Side-chain swaps in a nanobody against a DUF222 domain protein

The surface this nanobody covered, on a DUF222 domain-containing protein from Actinomycetes, was built from helices and a short loop. It mixed nonpolar side chains with positively charged lysines and arginines.

Target sequence: MKFTEREMTVGIDIVAQRMHAALRGPFRKRDAAAAWEGLAAFAKDQRRAAVGEAVIPALLALPERPTVGATPEFTAAEYEAAAEESTRSLLEVRKPGAWEDLSEKKRTRLTRATAALTRSVVEAMPLRQDPDALIVPDDLGGLS

Starting binder sequence: EVQLVESGGGLVQAGGSLRLSCVASGIDVDDHDMAWYRQPPGNERDWVATIGLVLILYADSVKGRFTVSRDNAKNTLYLQMNSLEPEDTATYYCWDIDKKIWGQGTLVTVSS

All structures and outcomes here are computed predictions that have not been checked by measurement. Numbering runs sequentially along each chain rather than following an antibody scheme. Every swap was in the binder, and each mutant was made from, and compared with, the best design so far.

Mutant 1. After T50W/L57D, the binder was expected to bind about as before. In CDR2, Trp50 added the target's Met19 to the contact Thr50 had made with Leu23. Asp57 traded leucine's packing on target Leu23 and Arg47 for a salt bridge to Arg47. With some framework contacts also lost, gains and losses may have cancelled. The starting design stayed.

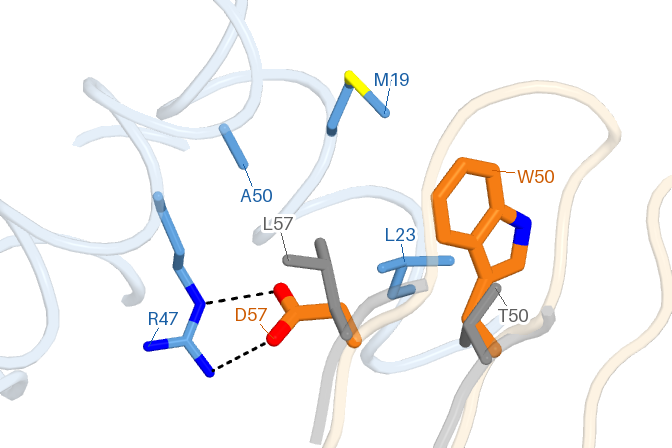
T50W and L57D near target Met19, Leu23, Arg47 and Ala50, with old side chains gray, new ones orange and target residues blue. These views use one predicted model apiece and draw its polar contacts as dashes; the text goes by what most predictions agree on, which may be fewer bonds.

Mutant 2. Probably, D28E/V54P left the binder holding the target more tightly. Neither acid at CDR1 position 28 had a steady contact. Pro54 kept valine's packing on target Ala54 and Ala113 and reached Leu117 too, while binder Asp33 gained a salt bridge to Arg109. Either swap could have contributed, and both were carried forward.

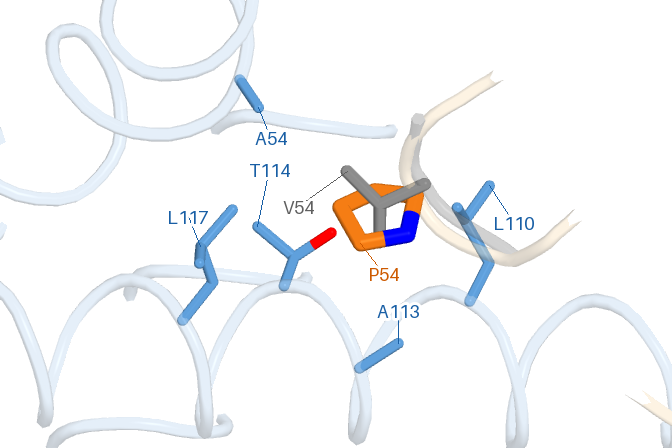
V54P beside target Ala54, Ala113 and Leu117.

Mutant 3. D31E/L53N was a probable large setback for binding. No reliable bound structure emerged. Asp31 in CDR1 had formed a salt bridge with target Lys105, and Leu53 in CDR2 had lain against Lys106, Arg109 and Leu110. A polar asparagine would plausibly cover those carbon chains poorly, though the longer acid may also have mattered. The pair was dropped.

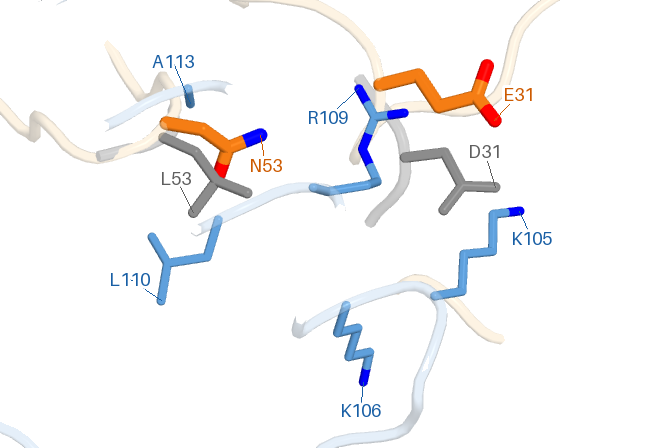
D31E and L53N with target Lys105, Lys106, Arg109 and Leu110.

Mutant 4. Carrying P54K/L57M, the binder was predicted to bind far more weakly. Again it could not be placed with confidence. Pro54 had occupied a nonpolar patch, and Leu57 had rested on target Leu23. Burying lysine's charge in that patch would be costly, although methionine's share was not separated. Neither swap was kept.

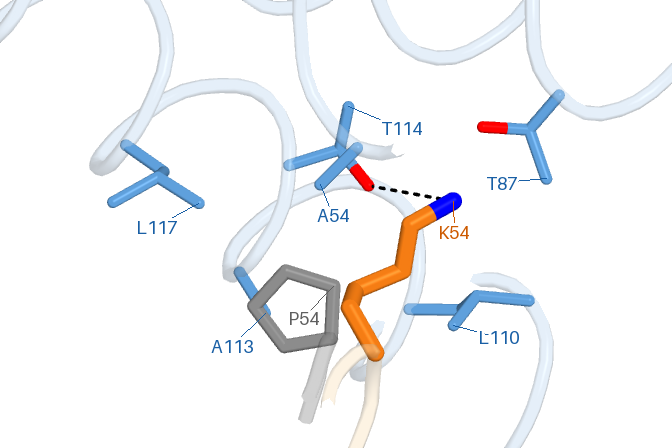
P54K among target Ala54, Leu110, Ala113 and Leu117.

Mutant 5. H32Q/D33N may have made the binder less potent. In CDR1, His32 had only grazed target Arg109, whereas Asp33 had formed a salt bridge with it. Neither replacement held a steady contact. Removing a negative charge beside this basic helix is a plausible cause, despite new salt bridges from binder Glu28 and Asp30. Mutant 2 remained the best design so far.

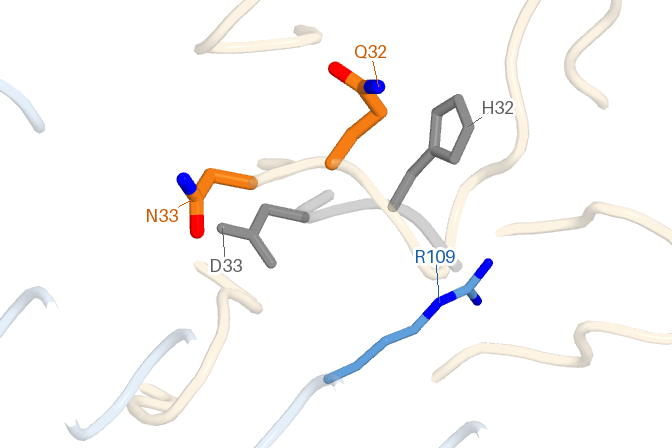
H32Q and D33N near target Arg109.

Mutant 6. After T50V/L53Y, binding was likely looser. Val50 touched target Leu23 just as threonine had. Tyr53 left Lys106 and Arg109 for Leu90, Ala113 and Thr114, keeping Leu110 and hydrogen bonding to Thr114. The binder shifted and its Asp33 lost Arg109, suggesting that the ring fitted only by displacing the interface. Both swaps were discarded.

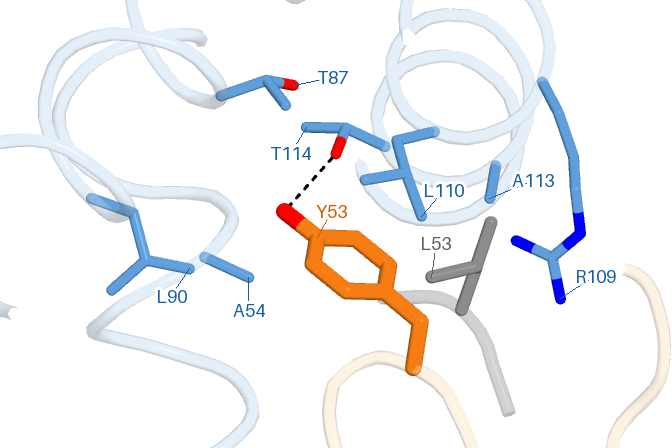
L53Y with target Leu90, Leu110, Ala113 and Thr114.

Mutant 7. H32D/L53G probably loosened the binder's hold. Asp32 found no steady partner, so an acid near target Arg109 did not guarantee a salt bridge. Gly53, lacking a side chain, only brushed Leu110 and Ala113, and the loss of leucine's packing may explain the decline. The pair was not retained.

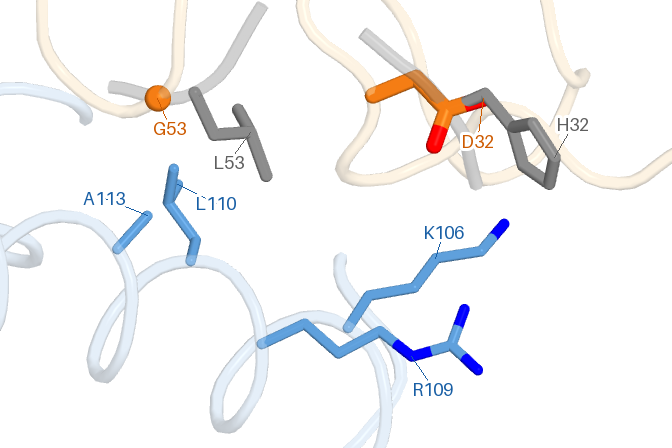
H32D and L53G near target Lys106, Arg109, Leu110 and Ala113.

Mutant 8. For D33E/L53Y, the prediction was impaired binding. Glu33 kept aspartate's charge but not its salt bridge to target Arg109. Tyr53 again reached Leu90 and Thr114, and again the binder moved. Seeing that shift with two different partner swaps pointed to tyrosine's bulk. Mutant 2 still stood.

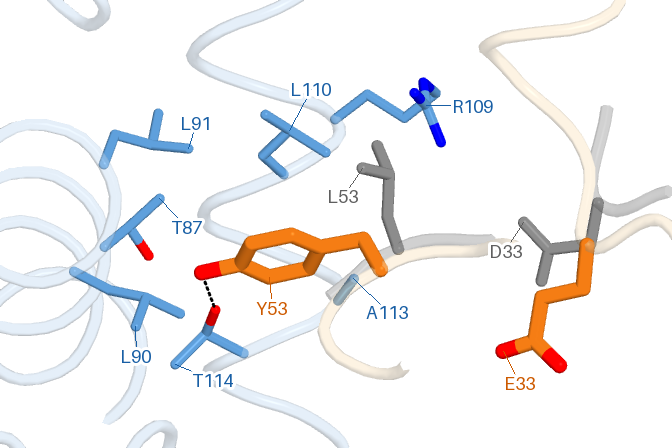
D33E and L53Y with target Leu90, Arg109, Leu110 and Thr114.

Mutant 9. Carrying D31L/L55I, the binder was predicted to bind better. Leu31 gave up the salt bridge to target Lys105 but lay against both Lys105 and Lys106, keeping its backbone hydrogen bond to Arg109. Lysine's long carbon stem can serve as a nonpolar surface. In CDR2, Ile55 retained leucine's contacts with target Met19, Ala50 and Leu117 and added Val51 and Ala54. Broader packing apparently outweighed several lost salt bridges, and this became the best design so far.

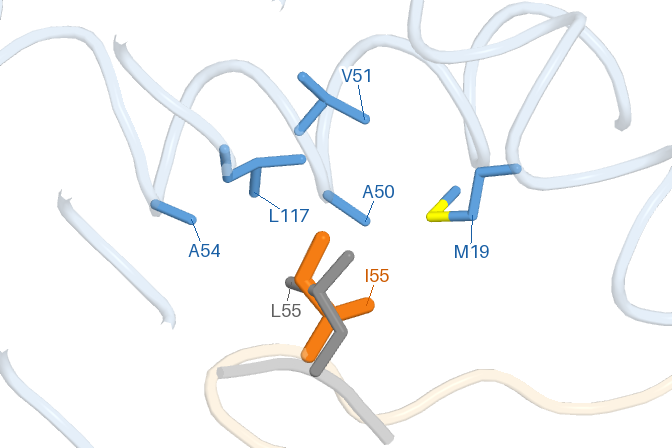
L55I among target Met19, Ala50, Val51, Ala54 and Leu117.

Mutant 10. E28D/L31D may have rendered the binder less potent. Both restored aspartates formed salt bridges with target Lys105, which Glu28 had scarcely touched, but position 31 stopped packing on the two lysines. Exposed salt bridges compete with water and may have been worth less than leucine's cover. Mutant 9 was retained.

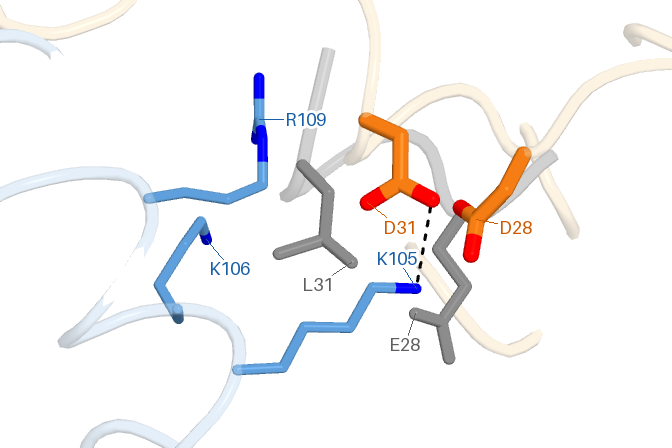
E28D and L31D beside target Lys105, Lys106 and Arg109.

Mutant 11. After L53V/P54V, the binder was predicted to bind more tightly. Val53 kept target Arg109 and Leu110 and exchanged Lys106 for Ala113. Val54 held Ala54 and Ala113 but lost Leu117, while binder Leu31 gained packing on Arg109. The compact valines may have let the loops settle better, though the contacts alone do not clearly explain the gain. Both swaps were carried forward.

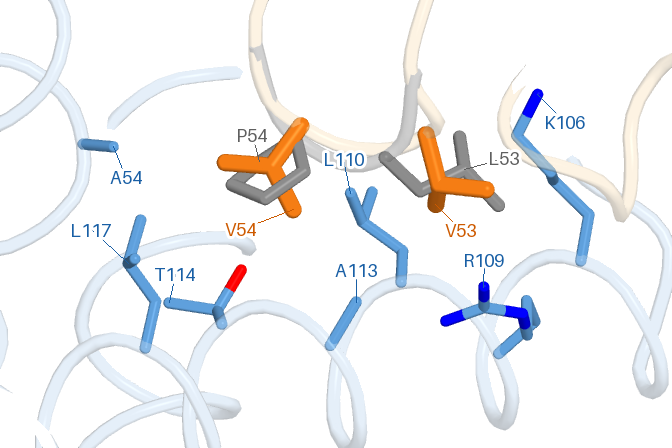
L53V and P54V near target Ala54, Arg109, Leu110 and Ala113.

Mutant 12. Probably, L31Q/D98H left the binder holding the target far less tightly. Gln31 still contacted target Arg109 but no longer covered Lys105 or Lys106. In CDR3, His98 lost the salt bridge that Asp98 had made to Arg109. Packing and charge pairing thus weakened together on one helix, and either could have been responsible. Both swaps were dropped.

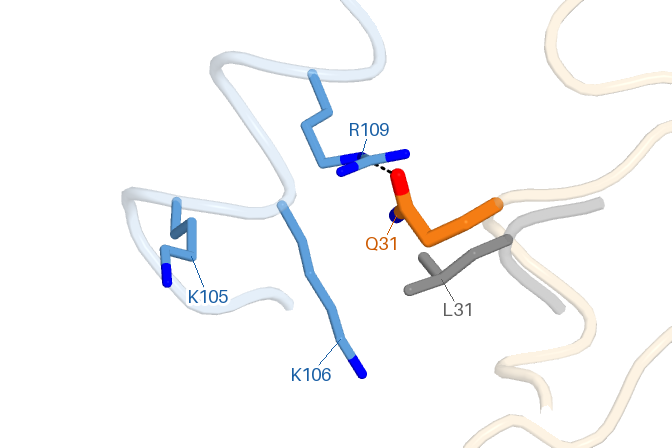
L31Q beside target Lys105, Lys106 and Arg109.

Mutant 13. V54W/I55M was a probable severe impairment of binding. Trp54 gave up target Ala113 and reached Leu110 and Thr114, hydrogen bonding to the latter. Met55 kept Met19 and Ala50 but lost Val51, Ala54 and Leu117. A large ring beside a flexible chain seemed to fit this patch less closely than the branched pair had. Mutant 11 remained the best design so far.

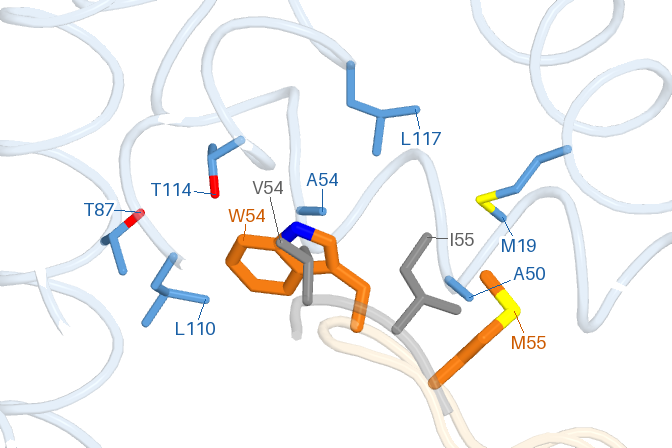
V54W and I55M with target Met19, Ala50, Ala54, Leu110 and Thr114.

Mutant 14. Carrying L31F/I55L, the binder was computed to bind much more weakly. Phe31 touched the same target residues as leucine, but Leu55 lost Val51 and Ala54, and binder Asp30 lost its backbone hydrogen bond to Lys106. Isoleucine's branch near the backbone may fill this site better, although the ring at 31 could also have contributed. Neither swap was kept.

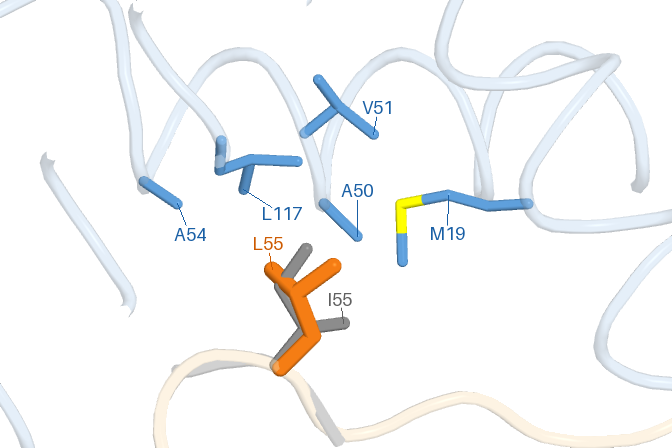
I55L among target Met19, Ala50, Val51, Ala54 and Leu117.

Mutant 15. L31F/V53I may have made the binder far less potent. Both larger side chains kept their predecessors' partners, and binder Asp30 again lost its hydrogen bond to target Lys106. The contacts explain little of so large a drop. Phe31 was shared with the previous mutant, which made it a suspect, but it was never tried alone. The pair was discarded.

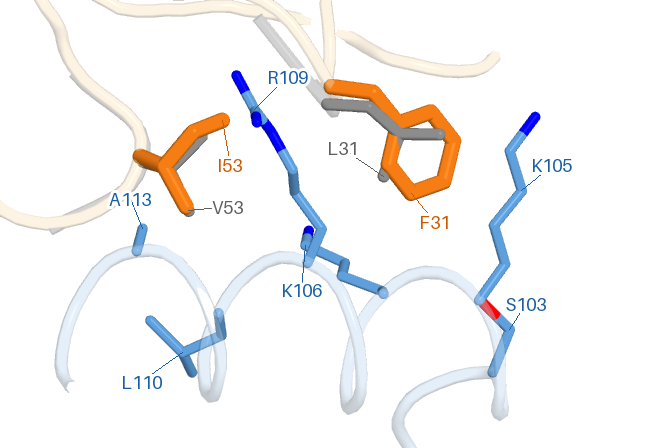
L31F and V53I with target Lys105, Lys106, Arg109, Leu110 and Ala113.

Mutant 16. After V54P/Y58F, binding was likely much looser. Pro54 regained target Leu117, and Phe58 in CDR2 grazed Arg47 as tyrosine had. Binder Asp30 lost its bond to Lys106, but no contact change clearly accounts for the outcome. Proline had been part of a gain in mutant 2, so its effect may depend on its neighbours, or the tyrosine hydroxyl may have mattered. Mutant 11 stayed.

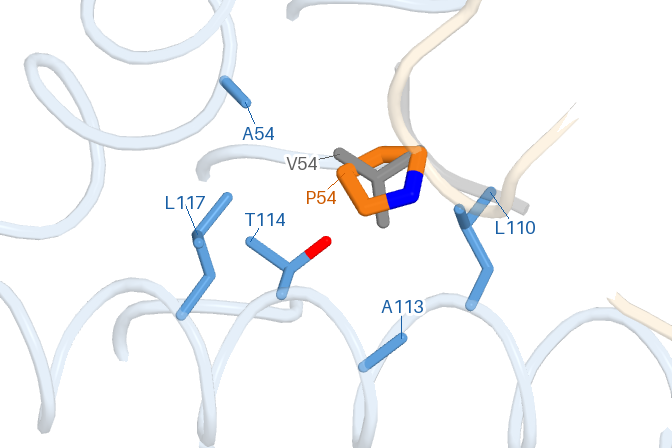
V54P near target Ala54, Ala113 and Leu117.

Mutant 17. T50D/I55V probably weakened binding greatly. No dependable complex was obtained. Thr50 had made only slight contact with target Leu23, so aspartate would have put a charge beside a nonpolar residue, while valine would have shortened a well-seated isoleucine. Either could have disrupted the fit, and neither was carried forward.

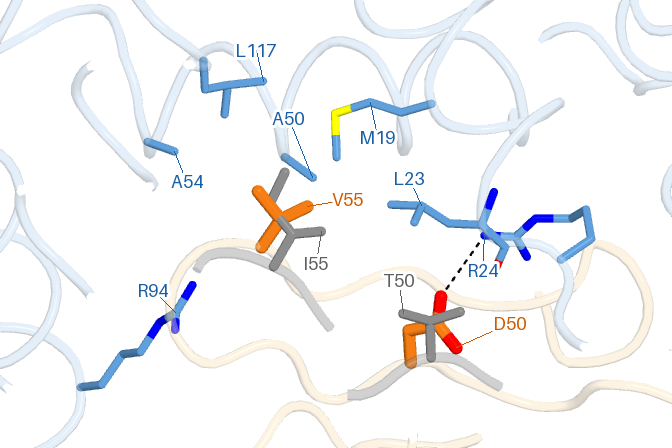
T50D and I55V near target Met19, Leu23, Ala50, Ala54 and Leu117.

Mutant 11 was the best design overall, predicted to bind far better than the start, with a confidently modelled interface. It differed from the start by D28E/D31L/L53V/L55I.

Final binder sequence: EVQLVESGGGLVQAGGSLRLSCVASGIEVDLHDMAWYRQPPGNERDWVATIGVVIILYADSVKGRFTVSRDNAKNTLYLQMNSLEPEDTATYYCWDIDKKIWGQGTLVTVSS

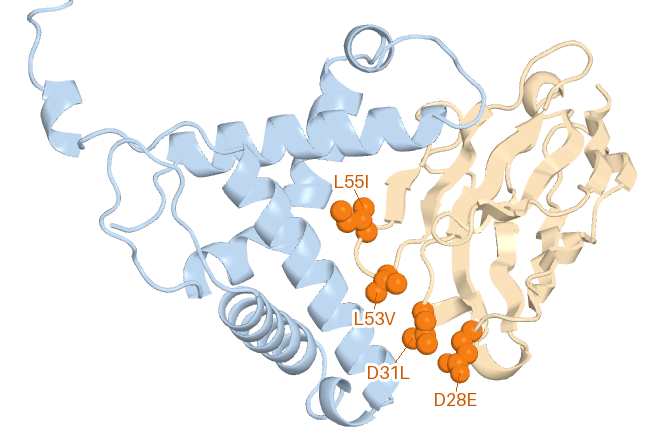
The final complex, with the target pale blue, the binder pale orange and side chains that differ from the start as orange spheres.

For this target, the predictions favor compact, branched nonpolar side chains in CDR2: Val53 against target Arg109, Leu110 and Ala113, Val54 against the two alanines at 54 and 113, and Ile55 among Met19, Ala50, Val51, Ala54 and Leu117. On the basic helix, they favor binder Leu31 lying across Lys105, Lys106 and Arg109, with acids around it: Glu28 paired with Lys105, and Asp33 and Asp98 with Arg109. Unchanged binder residues completed the modelled interface, with Arg45, Trp95 and Trp102 on the target's Pro26–Phe27 loop, Trp47 on Leu23 and Arg47, and Asp46 and Asp60 paired with arginines.

Since swaps came in pairs, individual preferences remain inferences. The predictions argue against aromatic rings at binder positions 31, 53 and 54, glycine or polar side chains in the 53–55 stretch, replacing Ile55 even with a close relative, and removing the acids that meet Arg109. Overall, they favor a close nonpolar fit over extra bulk or extra salt bridges.